# Substitutions in a minibinder against Entamoeba invadens profilin

The target was profilin from Entamoeba invadens.

Target sequence: MAWEQYVDSFLLGCEKGNGGAIVGYDGLVWSCFSNANFGLTQEEAKTLAKSAAGNIENLKTVDLIVGGKKFEITHVDTEKNCATAKHEDGGLSMYKTKKTLVIGFYANNNTTPEQNAEATYHCAKYMLDLDY

Starting binder: QNEFQRRLRRLRRDARRRALAIVRRLNQTDDPAELERLEGELDRVFAEFMKELIPEAAKHAAAAAAQ

Here is the predicted structure of the unmutated complex.
Amino acid sequence: MAWEQYVDSFLLGCEKGNGGAIVGYDGLVWSCFSNANFGLTQEEAKTLAKSAAGNIENLKTVDLIVGGKKFEITHVDTEKNCATAKHEDGGLSMYKTKKTLVIGFYANNNTTPEQNAEATYHCAKYMLDLDY
Amino acid sequence: QNEFQRRLRRLRRDARRRALAIVRRLNQTDDPAELERLEGELDRVFAEFMKELIPEAAKHAAAAAAQ
């Protein structure tokens, strides 16, 4: 497992250009990393979580804004309850849990989309294993 | 709300401090056994962080819903 990605996204806060958030469908931000250059705001995280709450496919119908940048959905998987999106300088992965949306984002040249998805799932699995 | 956010920031700050210390040690060794041990310690720091985060967030959500 590439610990660097999940630790950077969900604990260190963009040490290598990765970030992340855990946001309840009720709008409660459990964790959200932001920095001066590339970070998810709490309001952006709430918007993403509320959009995904009923069905991950709802993310196709909204503007996906992270750090003020618009991302384009690249894949949605309703069976795994996950989605990915990309923009010029990076991308993100989103996994739904019972009560939260777990979001991991990365900058190009630091993390591959696959590494980001694995890191995001690693965090989401803690929630899923506790029935959250 | 402000007290909950302060608790979350403290949890993250404490876990981040421990993780950074381990990352520095990871960057200072080439020994495969020590690398494996340090990676395990880092995973444990993350697991402990999640074990503290989840109940605190759930408790706050339940309190907000009661209003």

All structures and effects on binding described here were predicted by computer, not measured in the laboratory.

## 1. L53I + A57V

In the binder's second helix, Leu53 grazed target Ile22 and Trp30, and Ala57 packed against Trp30. The candidate was inferior by the score, so the starting design remained the template. Val57 still met Trp30, but Ile53 made no lasting contact. Both new residues are β-branched and may have suited the helix less well.

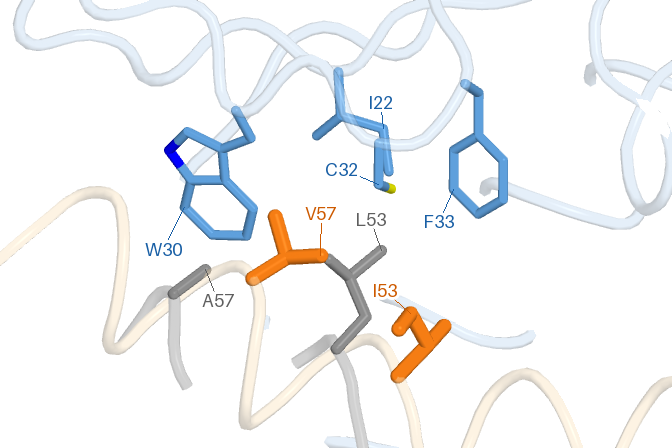
L53I + A57V near target Ile22, Trp30 and Phe33, with old side chains gray, new ones orange and target residues blue. In every panel, a dashed line is a polar contact in that particular model; only those that persist from model to model count as bonds in the text.

## 2. F46L + E56L

Binder Phe46, also in helix 2, lay against target Tyr6, Phe10, Leu11, His122, Cys123 and Tyr126, while Glu56 had no consistent partner. The pair was predicted to stabilize the complex and entered the template. Leu46 retained Tyr6, Leu11 and Tyr126, and binder Val45 gained contact with Leu11. Leu56 made no regular contact. Leucine may have fitted the hydrophobic site more comfortably than a rigid ring, but neither substitution was tested alone.

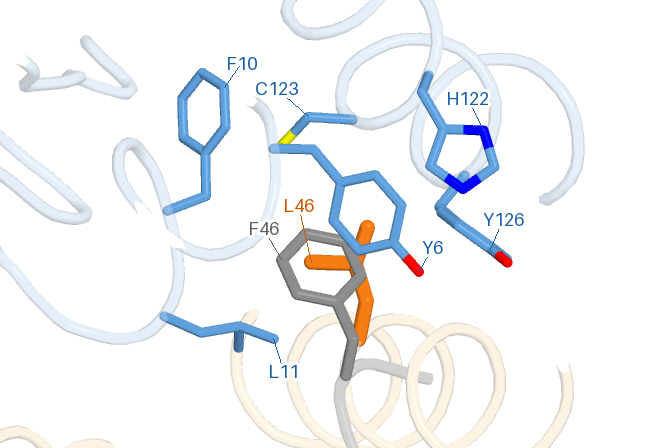
F46L among target Tyr6, Leu11, His122 and Tyr126.

## 3. E39L

In helix 2, binder Glu39 both packed against target Trp3 and hydrogen-bonded to it. A large destabilization was predicted for the leucine candidate. Packing survived, but this hydrogen bond vanished, as did one between binder Asp43 and target Tyr6. The position apparently benefited from a polar group able to accept a bond from the indole.

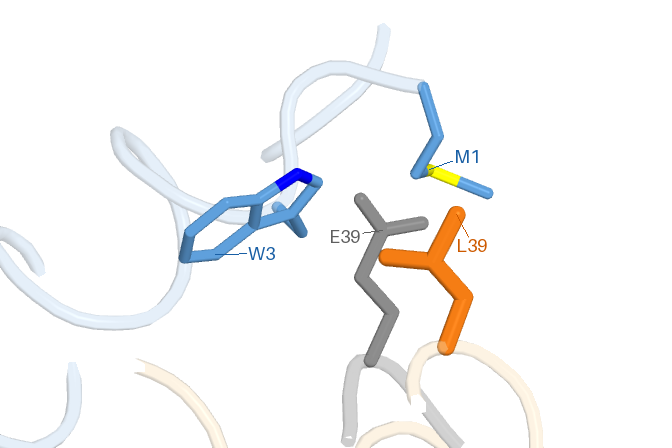
E39L beside target Met1 and Trp3.

## 4. L46N

The template's Leu46 rested on target Tyr6, Leu11 and Tyr126. Asparagine was far inferior by the score. No reliable binding arrangement emerged, probably because a polar amide is costly to bury among these side chains.

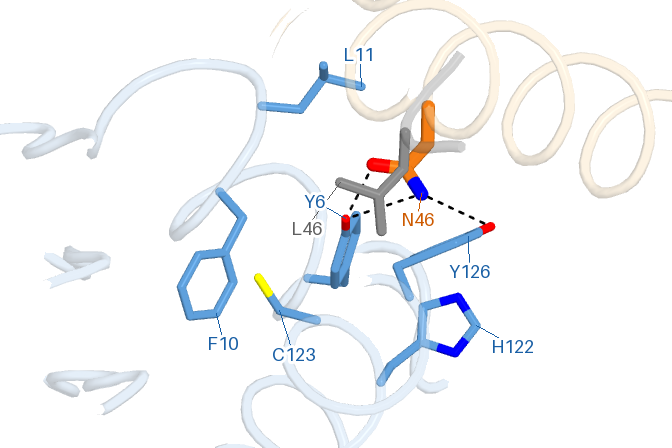
L46N with target Tyr6, Leu11 and Tyr126.

## 5. L26Y + V45I

Binder Leu26, in helix 1, touched target Trp3, and Val45, in helix 2, touched target Leu11. Together the substitutions were predicted to destabilize the complex. Both larger residues kept the same partners, while binder Arg12 lost a hydrogen bond to the backbone of target Cys32. Which substitution was responsible remained unclear.

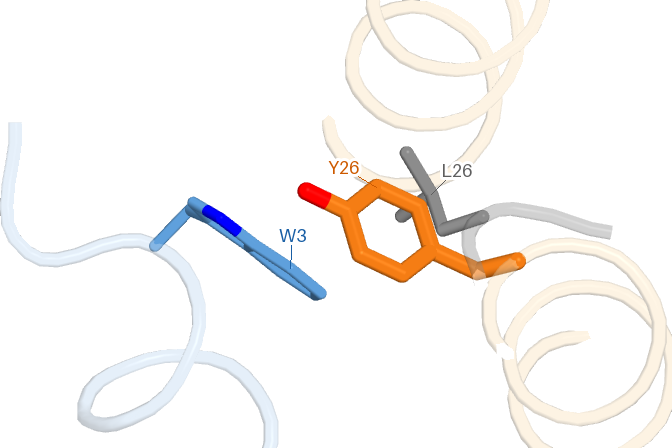
L26Y next to target Trp3.

## 6. L42W

Binder Leu42 packed from helix 2 against target Trp3 and Val7. By the score, tryptophan was inferior. It added contact with target Tyr6 and a hydrogen bond to Tyr126, but the binder shifted, and helix 1 lost contacts with target Leu11 and Leu12. Accommodating the bulky ring seemed to cost more than it gained.

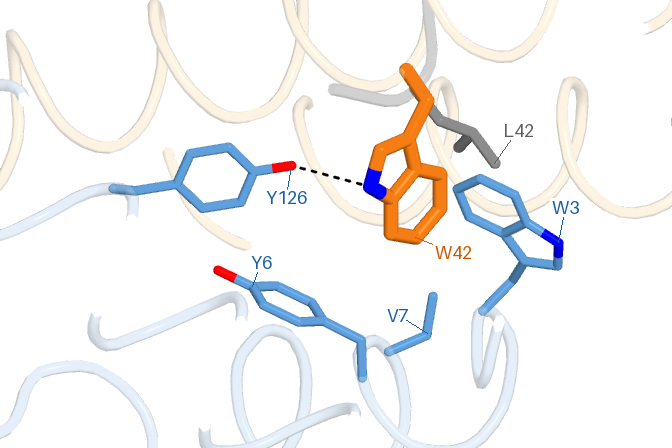
L42W with target Trp3, Tyr6, Val7 and Tyr126, the old binder superimposed on the new pose.

## 7. L42E

Glutamate next replaced the same leucine against target Trp3 and Val7. This was predicted to destabilize the complex severely. The binder could not be placed with confidence, consistent with the penalty for burying a charge against a nonpolar surface.

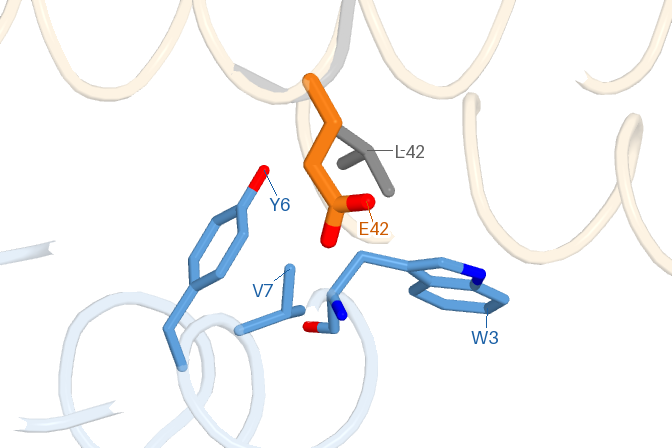
L42E near target Trp3, Tyr6 and Val7, the candidate superimposed on the template's pose.

## 8. V23P

Binder Val23 in helix 1 had packed on target Trp3 in the starting design. The proline candidate proved inferior by the score. Pro23 only brushed target Glu4, and hydrogen bonds from binder Arg16 to the target Leu12 backbone and from binder Glu39 to Trp3 disappeared. Proline lacks a backbone NH and probably distorted the helix.

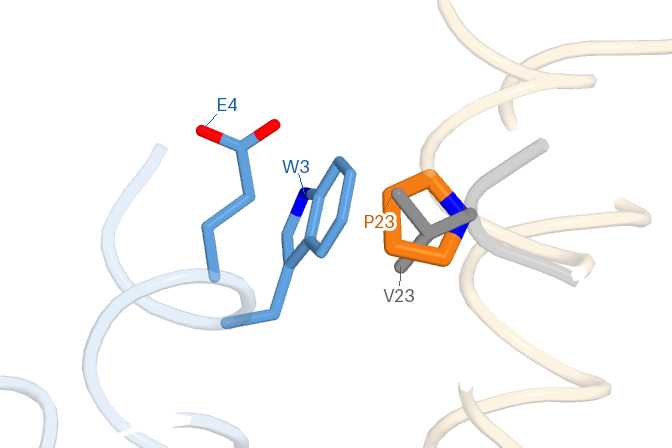
V23P beside target Trp3 and Glu4, the old binder superimposed on the new pose.

## 9. L8F

Early in helix 1, binder Leu8 made only glancing contact with target Trp30. The prediction for phenylalanine was a strongly destabilized complex. The ring packed on target Phe33, but the binder moved, and its Arg12 and Arg16 lost their hydrogen bonds to the target backbone. The new aromatic contact may have drawn the helix out of position.

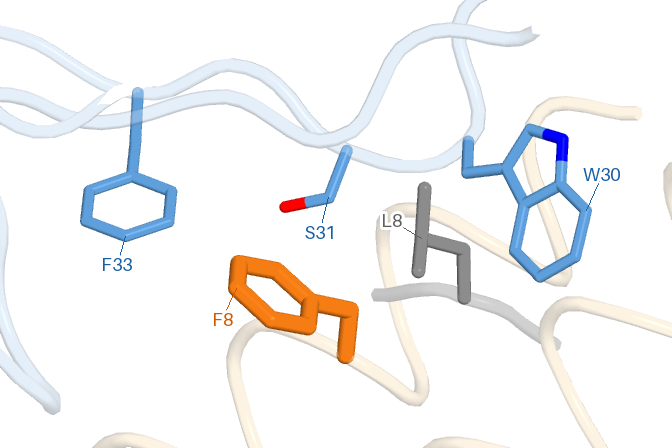
L8F near target Trp30, Ser31 and Phe33.

## 10. L42F

Binder Leu42, against target Trp3 and Val7, was exchanged for phenylalanine. The score ranked this candidate as inferior. Phe42 kept both partners, yet binder Arg12 and Arg16 again lost their bonds to the target backbone. As with tryptophan, extra bulk here appeared to disturb helix 1.

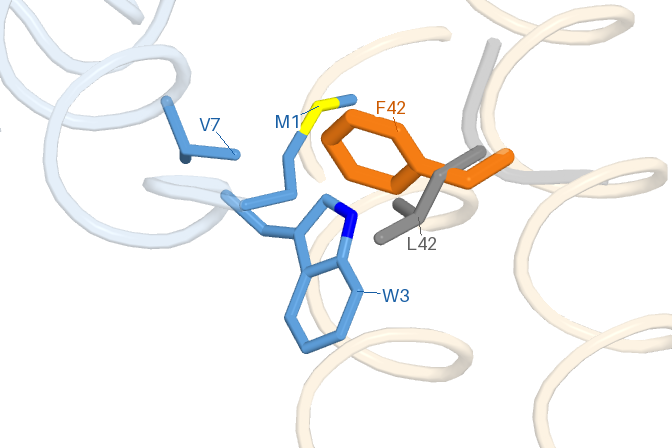
L42F with target Met1, Trp3 and Val7, the old binder superimposed on the new pose.

## 11. D43E + L53R

In the template's helix 2, Asp43 formed hydrogen bonds with target Tyr6, His122 and Tyr126, and Leu53 lay on target Trp30. The candidate was far inferior by the score. It yielded no dependable model of the complex. A longer acid could have misaligned the hydrogen bonds, or arginine could have spoiled a hydrophobic contact; the effects were not separable.

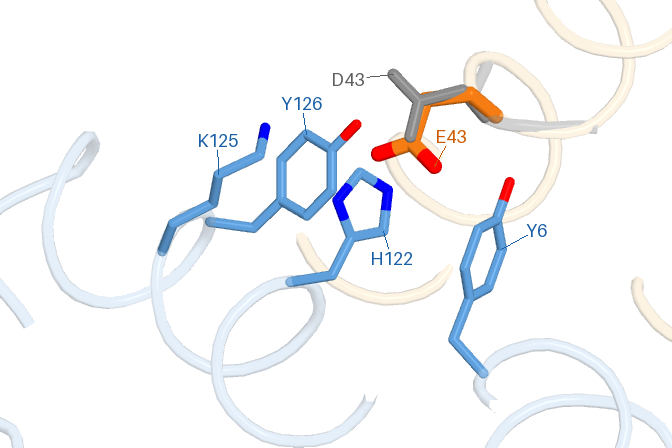
D43E near target Tyr6, His122 and Tyr126, the candidate superimposed on the template's pose.

## 12. D43F

Binder Asp43, the partner of target Tyr6, His122 and Tyr126, was now changed alone. Phenylalanine was predicted to destabilize the complex greatly. It packed on Tyr6 but made none of the former hydrogen bonds, suggesting that hydrophobic contact could not replace them.

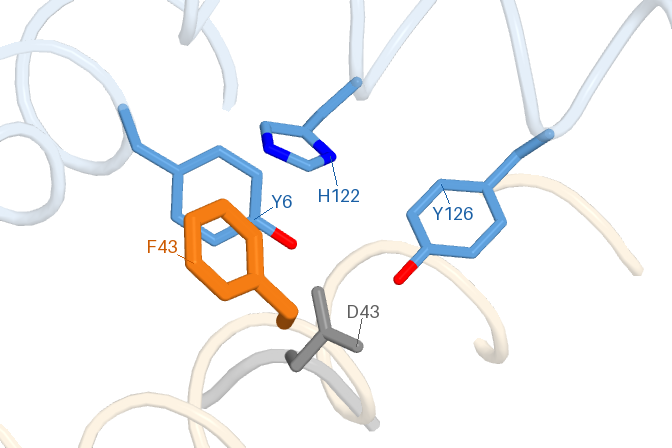
D43F among target Tyr6, His122 and Tyr126.

## 13. A57M

Binder Ala57 offered only a methyl group to target Trp30. Methionine was superior by the score, and the candidate became the template. Met57 reached target Leu28 as well as Trp30, while binder Arg12 switched its backbone partner from target Cys32 to Trp30. The long, flexible side chain probably covered nonpolar surface beyond the reach of alanine or valine.

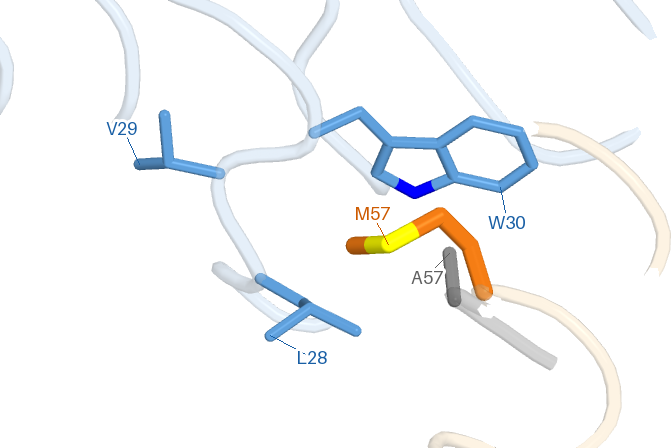
A57M beside target Leu28, Val29 and Trp30.

## 14. M50W

From the middle of helix 2, binder Met50 contacted target Ile22, Cys123, Tyr126 and Met127. Tryptophan was predicted to destabilize the complex. It hydrogen-bonded to target Tyr6 but lost Met127, and the binder was displaced, breaking the bonds from its Arg12 and Arg16 to the target backbone. The rigid indole was probably too large for this site.

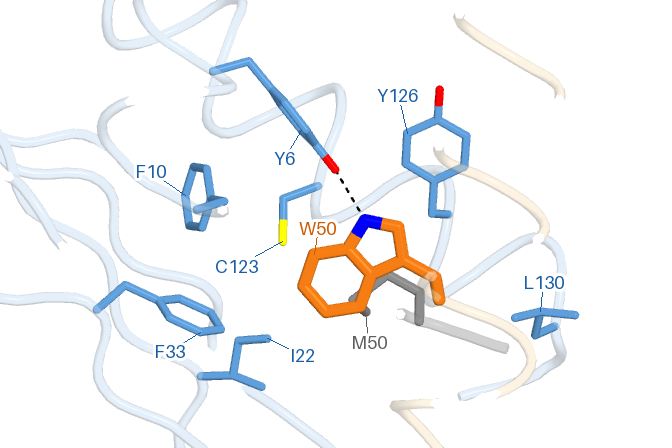
M50W among target Tyr6, Ile22, Cys123 and Tyr126.

## 15. L26N

Binder Leu26 rested against target Trp3. With asparagine there, the candidate was inferior by the score. Asn26 found no steady partner, and binder Glu39 lost its hydrogen bond to Trp3. Leucine's nonpolar contact may have helped hold that ring in place.

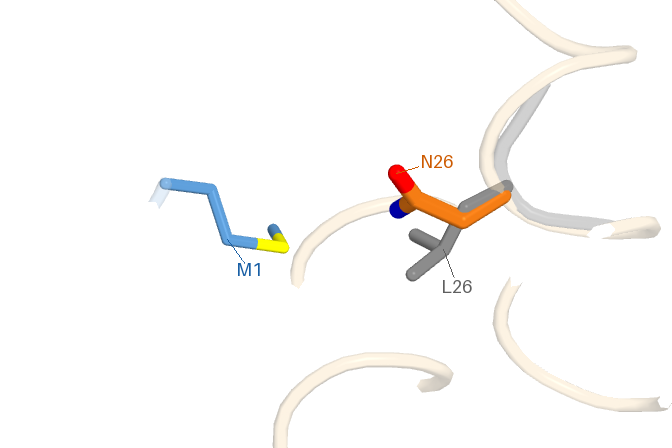
L26N near target Met1, the old binder superimposed on the new pose.

## 16. D43L + I54Y

Binder Asp43 hydrogen-bonded to target Tyr6 and His122, while Ile54, farther along helix 2, nestled among target Trp30, Met127, Leu130 and Tyr132. Marked destabilization was predicted for the pair. No trustworthy pose was obtained. Removing aspartate might have sufficed, as D43F suggested, so the effect of Tyr54 remained unknown.

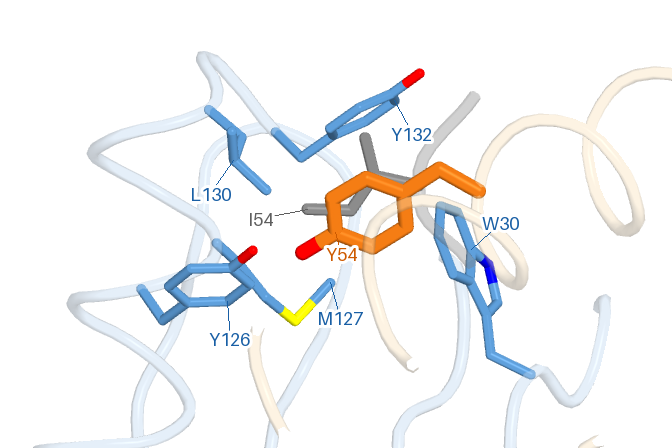
I54Y among target Trp30, Met127, Leu130 and Tyr132.

## 17. A58E

Late in helix 2, binder Ala58 touched target Tyr132. Glutamate was predicted to stabilize the complex and was retained. Glu58 preserved the packing, hydrogen-bonded to Tyr132 and formed a salt bridge with target Lys99. These polar partners likely explained the gain, although binder Arg16 lost its salt bridge to target Glu15.

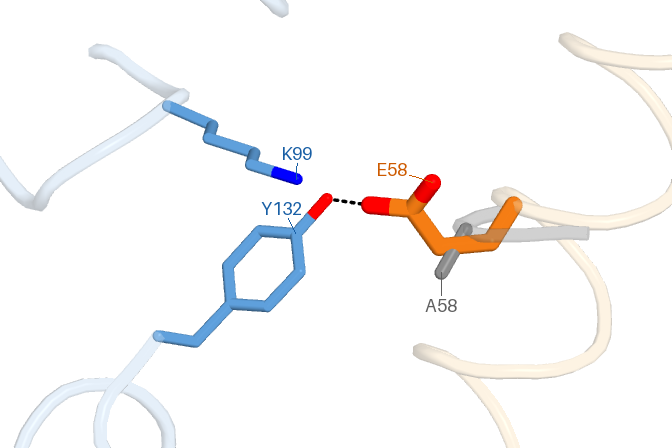
A58E with target Lys99 and Tyr132.

## The resulting design

The best design carried F46L + E56L + A57M + A58E. It was far superior to the starting binder by the score, and its interface was predicted with confidence.

Final binder: QNEFQRRLRRLRRDARRRALAIVRRLNQTDDPAELERLEGELDRVLAEFMKELIPLMEKHAAAAAAQ

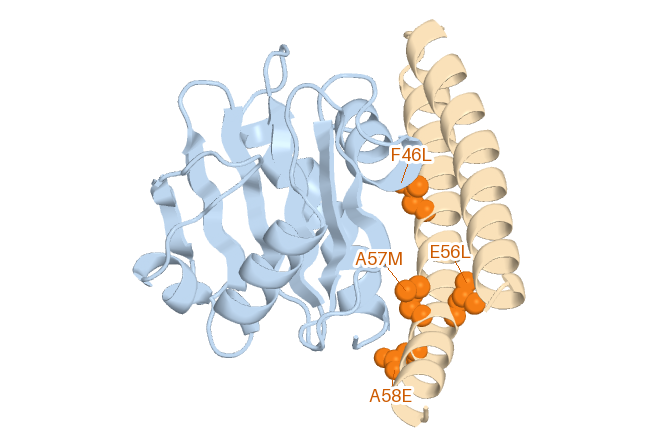
The final complex, with the target pale blue, the binder pale orange and the substituted side chains as orange spheres.

## What the predictions favored

Helix 2 carried most of the interface. The predictions favored nonpolar, nonaromatic side chains along its contact face: Leu42 on target Trp3, Leu46 on Tyr6 and Tyr126, Met50 on Tyr126 and Met127, and Met57 on Leu28 and Trp30. Binder Leu53 and Ile54 also covered target Trp30, though neither was varied alone.

Acidic binder residues were favored where the target offered polar partners: Glu39 by Trp3, Asp43 by Tyr126, and Glu58 by Lys99 and Tyr132. In helix 1, Leu26 packed on target Trp3, while Arg12 and Arg16 hydrogen-bonded to the target backbone.

The substitutions to avoid, by these predictions, were aromatic rings at binder positions 8, 42 and 50, polar groups at 26, 42 and 46, hydrophobic replacements at 39 and 43, and proline at 23. A new local contact was generally a poor bargain when it displaced the rest of the binder.